Q: The target is a phasin domain-containing protein from Hyphomicrobiales: MEKPQTDDINVQMLKLRTALPIWGVEASDLVELARNAERAAASVDERTLQRMRALIETTTGWHNTLLYWEEQHAAPAMSADIRVLRASLNAMRSEVASAAMMFQK

The starting binder is a nanobody: EVQLVESGGGLVKPGGSLRLSCAASGFTISDYVIAWFRQAPGKEREFVSKINIEGITKYADSVKGRFTISRDNAKNSLYLQMNSLRAEDTAVYYCARPGLMPNGYPAIWGQGTLVTVSS

In silico complex, binder last:
Amino acid sequence: MEKPQTDDINVQMLKLRTALPIWGVEASDLVELARNAERAAASVDERTLQRMRALIETTTGWHNTLLYWEEQHAAPAMSADIRVLRASLNAMRSEVASAAMMFQK
Amino acid sequence: EVQLVESGGGLVKPGGSLRLSCAASGFTISDYVIAWFRQAPGKEREFVSKINIEGITKYADSVKGRFTISRDNAKNSLYLQMNSLRAEDTAVYYCARPGLMPNGYPAIWGQGTLVTVSS
Repeated sequence: MEKPQTDDINVQMLKLRTALPIWGVEASDLVELARNAERAAASVDERTLQRMRALIETTTGWHNTLLYWEEQHAAPAMSADIRVLRASLNAMRSEVASAAMMFQK
Repeated sequence: EVQLVESGGGLVKPGGSLRLSCAASGFTISDYVIAWFRQAPGKEREFVSKINIEGITKYADSVKGRFTISRDNAKNSLYLQMNSLRAEDTAVYYCARPGLMPNGYPAIWGQGTLVTVSS
């Protein structure tokens, strides 16, 4: 990956901000499904596990990208925004990862 | 083919009511979480309400007590009842089925229906 420029970072930040609301609905649904399955002493189906993995992978990738931009001082004017989005990604990932651990192999 | 089609938008005065519909085809709406989002001019698309497969609902703070999401499984449709409408509720309203897996569980968006709240 080439060193990011401010214009490239702005485009990626918009992409991320646009996607986060629907990822939030996905994460909330996955956590609800996991809690209901646990309460019923049931497992979640393989498709639900795949959805959990996909969310965890996607949010981890973005978290690492935002952390890299912070460490490189690549977009100092957006530093506060990057920290907020990174915290949101971490919270979402952590909730889904905890739910996924209930059904670990 | 999987589709969501919104309808019921229009012009309404402040304090008025409007009911939006979202018809699903190509999948059974009660098997998925479905949500309403809205996008006002010049603003980012924001969450409004969702209903999950268990029938549990959630709402954005800005619409709680005024909006009600519901589902009619026989008609394979989702509804948003909007009461006590305000100018700031003016937006294009979208229904959506979330997803991150393009091959098996893709995100599905409707085309949107415009709600204008104006004197």

Where do they meet?

A: On a largely helical surface of the target. All structures and binding effects here are predictions, not measurements. Numbering each chain sequentially, binder framework residues F37, F47 and W109 cover a hydrophobic patch formed by target P21, I22 and V25. The binder's CDR loops reach the acidic target residues E26, D29 and E32, and a second nonpolar patch at W23, A54 and L55.

Q: With the start as our working design, how does G99R affect recognition of the target?

A: Predicted recognition suffers badly. Binder G99, in CDR3, has no lasting contact with the target, and the arginine candidate cannot be placed reliably. The loop may need glycine's small size or backbone freedom.

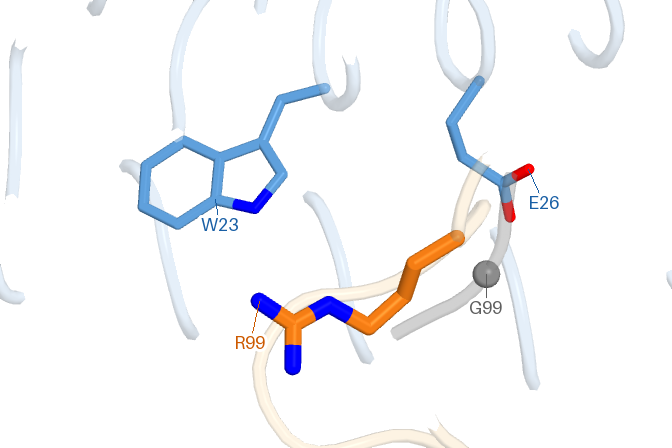
G99R overlaid on the earlier pose near target W23 and E26, with the old side chain gray, the new one orange and target residues blue. The close-ups each come from a single predicted structure, whose polar contacts are dashed; the text goes by what most predictions agree on, which may be fewer bonds.

Q: What is the expected outcome of M101D relative to the working design?

A: Likely impaired. Binder M101, also in CDR3, has no consistent target partner, and aspartate leaves the binding arrangement uncertain. The contacts don't explain the decline.

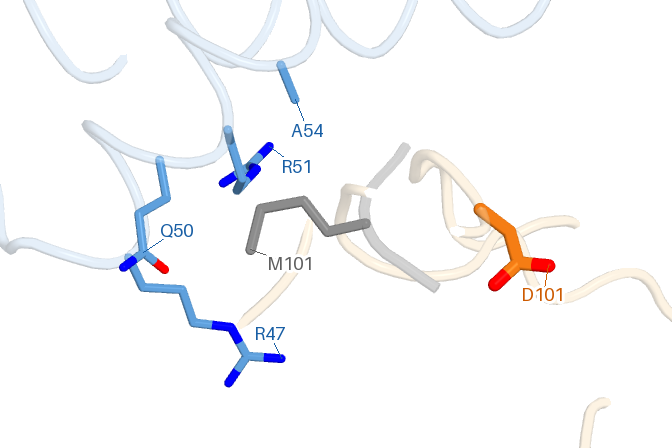
M101D overlaid on the earlier pose near target R47, Q50, R51 and A54.

Q: Is binding up, down or flat after Y105R?

A: Sharply down, in the prediction. Binder Y105 in CDR3 has no firm hold on the target here, yet with arginine no convincing complex emerges. A positive charge may suit this part of the loop poorly.

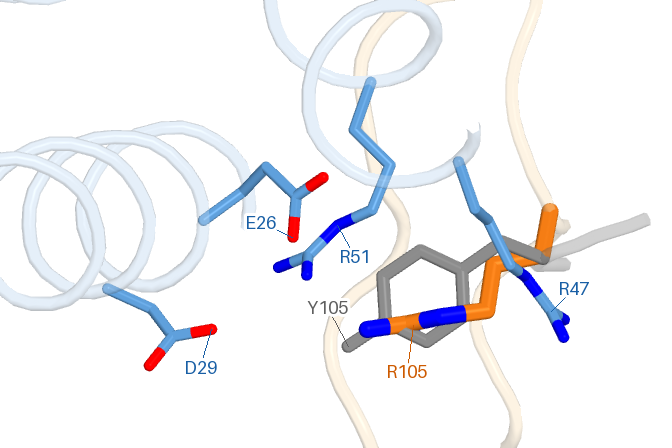
Y105R overlaid on the earlier pose near target E26, D29, R47 and R51.

Q: Is P98K an improvement or a regression?

A: A large predicted regression. Binder P98 in CDR3 rests against target I22 and E26, while the lysine candidate finds no dependable fit. Lysine could in principle pair with glutamate, but it may be too long and polar to sit beside the isoleucine.

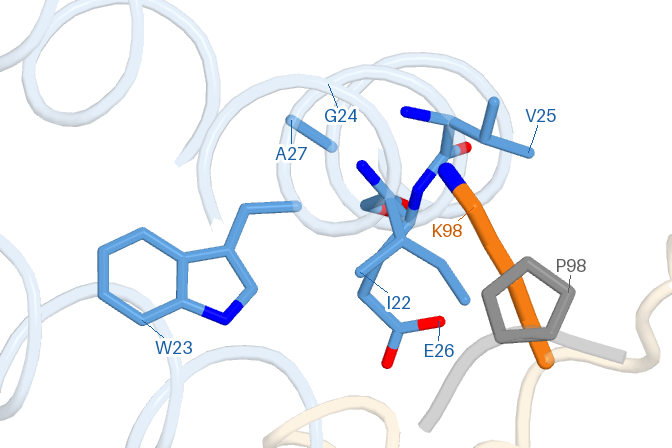
P98K overlaid on the earlier pose near target I22, V25 and E26.

Q: Tighter or looser after V33L and M101D together?

A: Much tighter, as modelled, and this becomes the working design. In CDR1, leucine keeps valine's contacts with target V25 and D29 and also reaches E26, while binder D101 only grazes target T58. Binder K50 trades a hydrogen bond to target S28 for a salt bridge with D29. Binder I56 and L100 pick up target E32 and R51 respectively, and binder A35 leaves target V25. Since M101D alone is unfavorable, leucine's longer reach probably drives the gain, though the substitutions could interact.

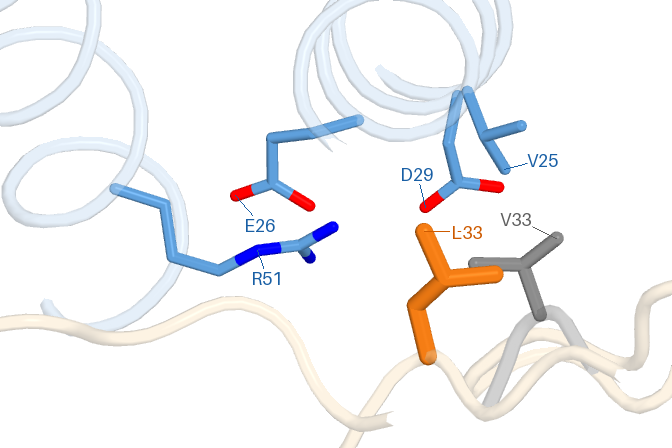
V33L with target V25, E26, D29 and R51.

Q: I only have budget for candidates that improve binding. Does L33Y qualify?

A: It doesn't; expected binding falls steeply. Binder L33 fits against target V25, E26 and D29, but with tyrosine the complex is poorly defined. The ring is probably too bulky for that space.

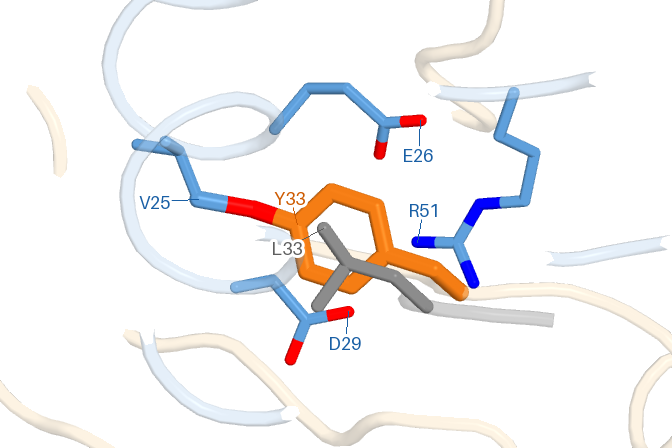
L33Y with target V25, E26, D29 and R51.

Q: What does A107M do to recognition?

A: Predicted recognition looks essentially the same, so alanine stays. Either side chain at this CDR3 position touches target I22. Binder L100 exchanges target R51 for W23, A54 and L55, and binder P98 loses target E26, so contacts move without evident benefit.

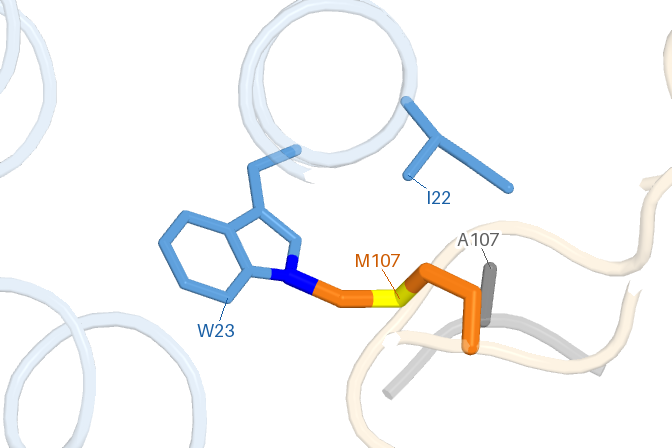
A107M with target I22 and W23.

Q: How should L33S with Y105F compare with the working design?

A: Binding is expected to be severely impaired. Binder L33 lies against target V25, E26 and D29, and binder Y105 now meets target W23 and T58. The candidate, which shortens the first and removes the second's hydroxyl, has no reliable placement. This pair alone cannot apportion the loss.

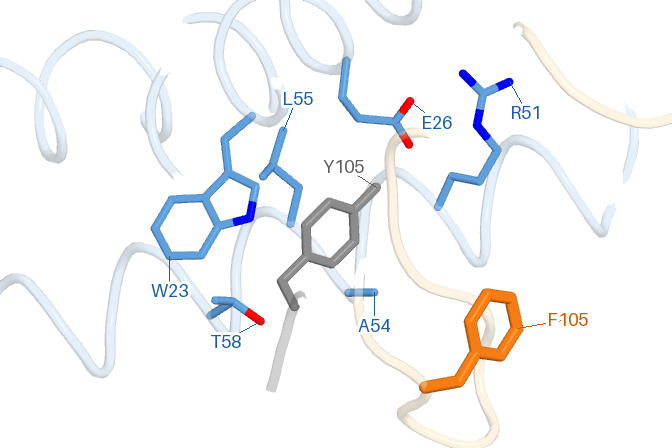
Y105F overlaid on the earlier pose near target W23, E26 and T58.

Q: And L33S alone: up, down or flat?

A: Far down, by prediction, again without a well-defined complex. Small, polar serine probably cannot replace leucine's packing against target V25, E26 and D29. That is enough to account for the previous result, leaving the effect of Y105F unknown.

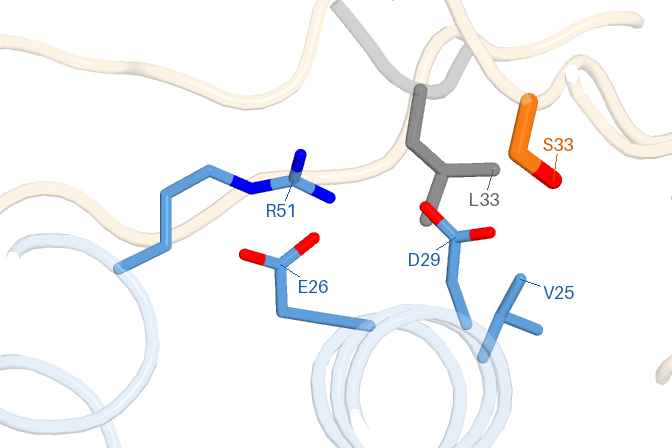
L33S with target V25, E26, D29 and R51.

Q: Does I56S count as an improvement or a regression?

A: A predicted improvement, and it joins the working design. In CDR2, isoleucine leans on target E32, whereas serine hydrogen-bonds to it. A hydroxyl plausibly suits that carboxylate better than a hydrocarbon does. Meanwhile binder Y32 gains target R47, binder L100 moves from target R51 to A54, and binder A107 loses target I22.

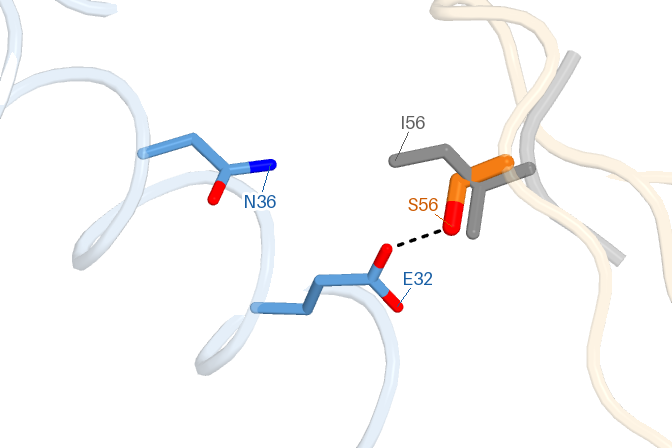
I56S with target E32 and N36.

Q: Is binding tighter or looser with L33Y plus P98W?

A: Much looser, as computed. Binder residue 33 leaves target V25 and D29 to pack against and hydrogen-bond with R51. Where binder P98 only brushes target I22, V25 and E26, tryptophan presses on the first two and hydrogen-bonds to the third. The nanobody shifts, gaining a salt bridge from its K58 to target D29, but its Y32, K50 and N52 lose their links to target R47, E32 and D29 respectively. The new contacts apparently don't compensate. L33Y is damaging alone in an earlier candidate, so the role of P98W is unclear.

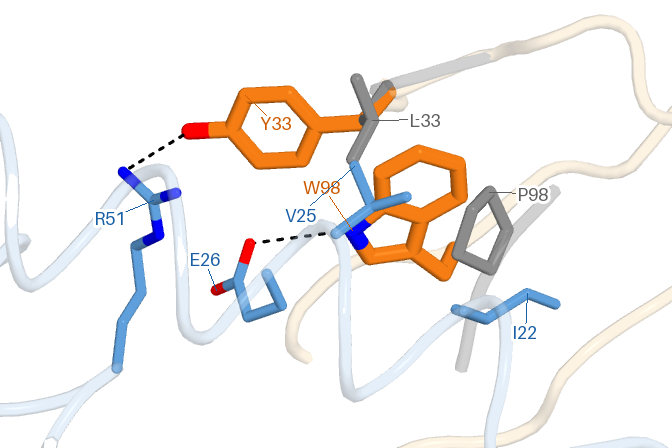
L33Y and P98W near target I22, V25, E26 and R51, with the old binder overlaid on the new pose.

Q: Does Y105Q earn a place in a budget reserved for better binders?

A: It doesn't; predicted binding is flat, and tyrosine stays. In this working design binder Y105 only skims target R51, so there seems little to lose. Glutamine finds no regular partner, while binder L100 adds target T58.

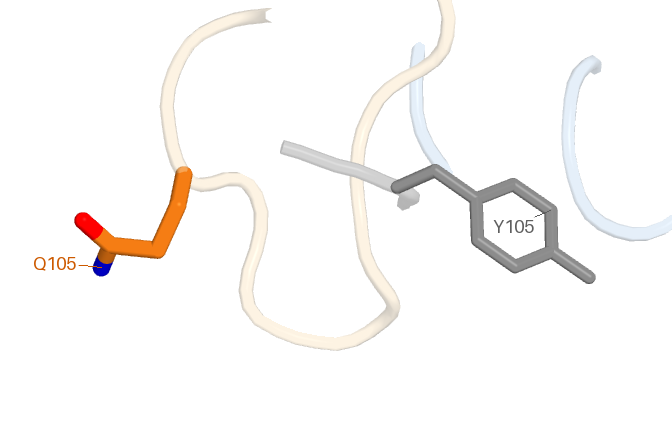
Y105Q with the old binder overlaid on the new pose and no target residue close enough to draw.

Q: How does recognition respond to L33R with Y105Q?

A: It is predicted to suffer greatly. Binder L33's packing on target V25 and D29, and binder Y105's light touch on target R51, give way to an uncertain arrangement. Since Y105Q alone is neutral, arginine is the likely cause. Despite the acids nearby, this position seems to need a compact hydrophobic group.

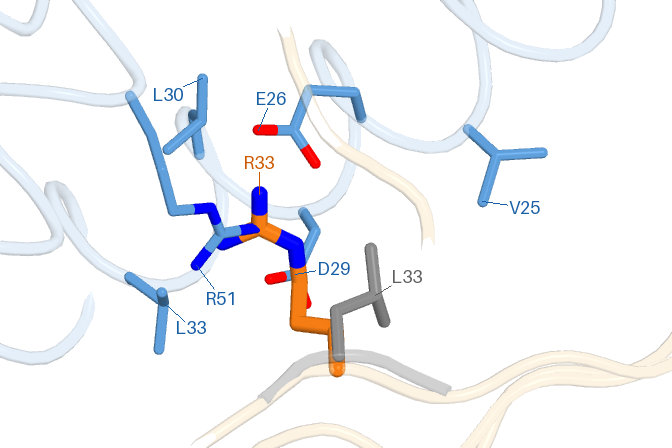
Binder L33R overlaid on the earlier pose near target V25, E26, D29 and R51.

Q: What should I expect from Y32W?

A: Binding is computed to be comparable, so it isn't carried forward. Both rings at this CDR1 position lie against target R47, and binder L100 adds target T58. Tyrosine may already offer all the flat surface the arginine can use.

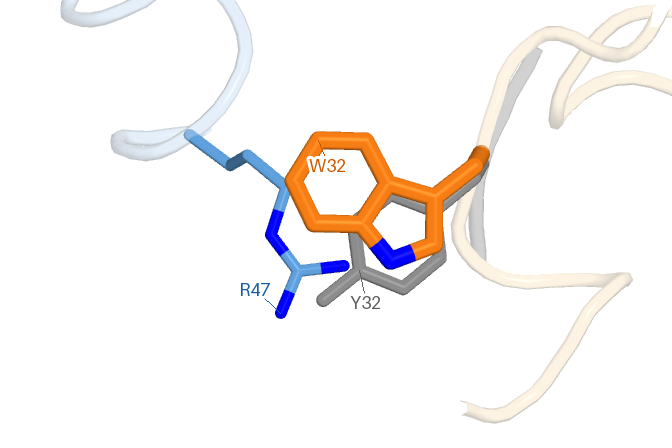
Y32W with target R47.

Q: Up, down or flat after E54R?

A: Down, according to the prediction. Binder E54 in CDR2 touches the target's own L33 and hydrogen-bonds to target N36. Arginine keeps only the packing. Losing that bond, or reversing the charge, may outweigh the new contacts that binder L100 and D101 make with target T58.

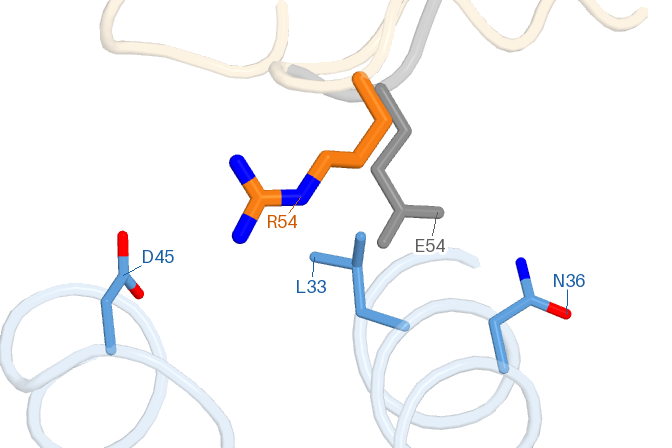
E54R with target L33, N36 and D45.

Q: Would N52K with I53Y be an improvement or a regression?

A: A major regression, as modelled. In CDR2, binder N52 packs against and hydrogen-bonds to target D29, while binder I53 rests on target L33. With both enlarged, no trustworthy fit appears. A broken short-range bond or crowding could be responsible, but neither substitution is examined alone.

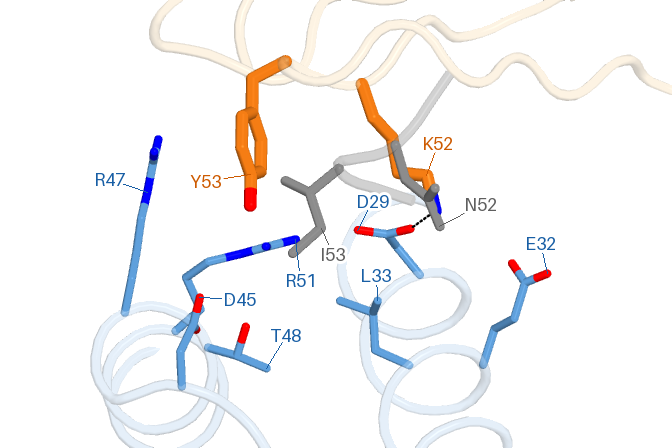
N52K and I53Y with target D29, E32, L33 and R51.

Q: Tighter or looser after P98A?

A: Tighter, by prediction, and it enters the working design. Proline makes only glancing contact with target I22, V25 and E26, while alanine settles against I22. The nanobody shifts, bringing its A96 onto target I22 and its Y105 onto target E26 and A54. Binder Y32, K50 and I53 give up their links to target R47, E32 and L33 respectively. Removing proline's ring may let CDR3 seat more closely.

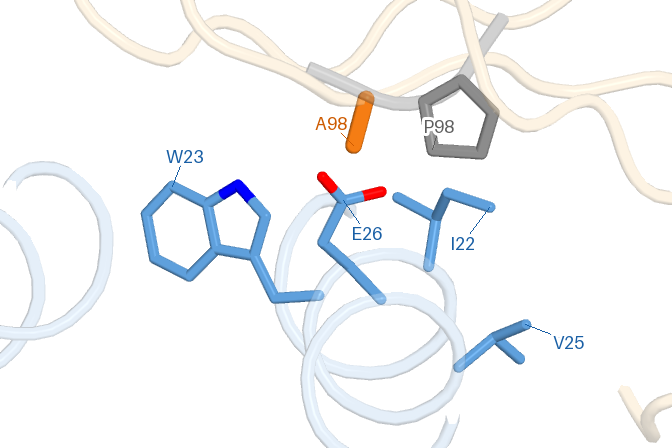
P98A with target I22, W23, V25 and E26.

Q: Which candidate ranks highest overall?

A: The one carrying V33L, I56S, P98A and M101D, predicted to bind far better than the start and with a confidently modelled interface.

Its sequence is: EVQLVESGGGLVKPGGSLRLSCAASGFTISDYLIAWFRQAPGKEREFVSKINIEGSTKYADSVKGRFTISRDNAKNSLYLQMNSLRAEDTAVYYCARAGLDPNGYPAIWGQGTLVTVSS

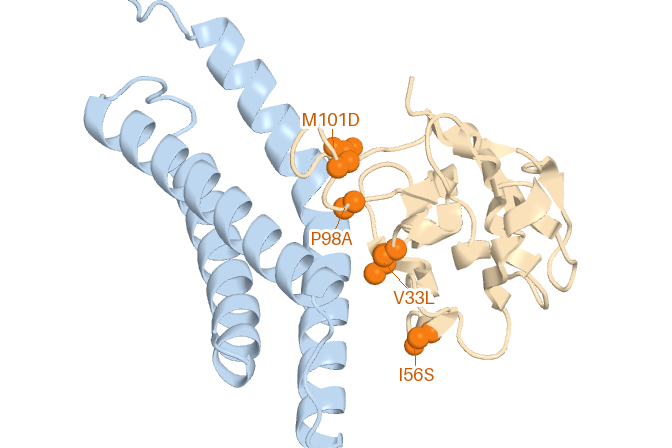
The final complex, with the target pale blue, the binder pale orange and the side chains changed by V33L, I56S, P98A and M101D as orange spheres.

Q: What does this target want from a binder?

A: The predictions favor hydrophobic cover over target P21, I22 and V25, supplied by binder aromatics F37, F47 and W109, small A96 and A98, and leucine at 33. Binder position 33 looks especially selective: serine, tyrosine and probably arginine are costly there.

At the acidic edge, they favor polar partners, with binder K50 and N52 engaging target D29, and serine preferred to isoleucine at binder 56. Binder Y105 ends up spanning target W23, E26, A54, L55 and T58, although its importance seems to depend on how CDR3 sits.

They disfavor adding positive charge simply because the site contains acids. Every candidate introducing lysine or arginine ranks lower, even at binder 54, whose glutamate lies near target D29 and D45 in the final model. Extra bulk at binder 32 or 107 brings no predicted gain.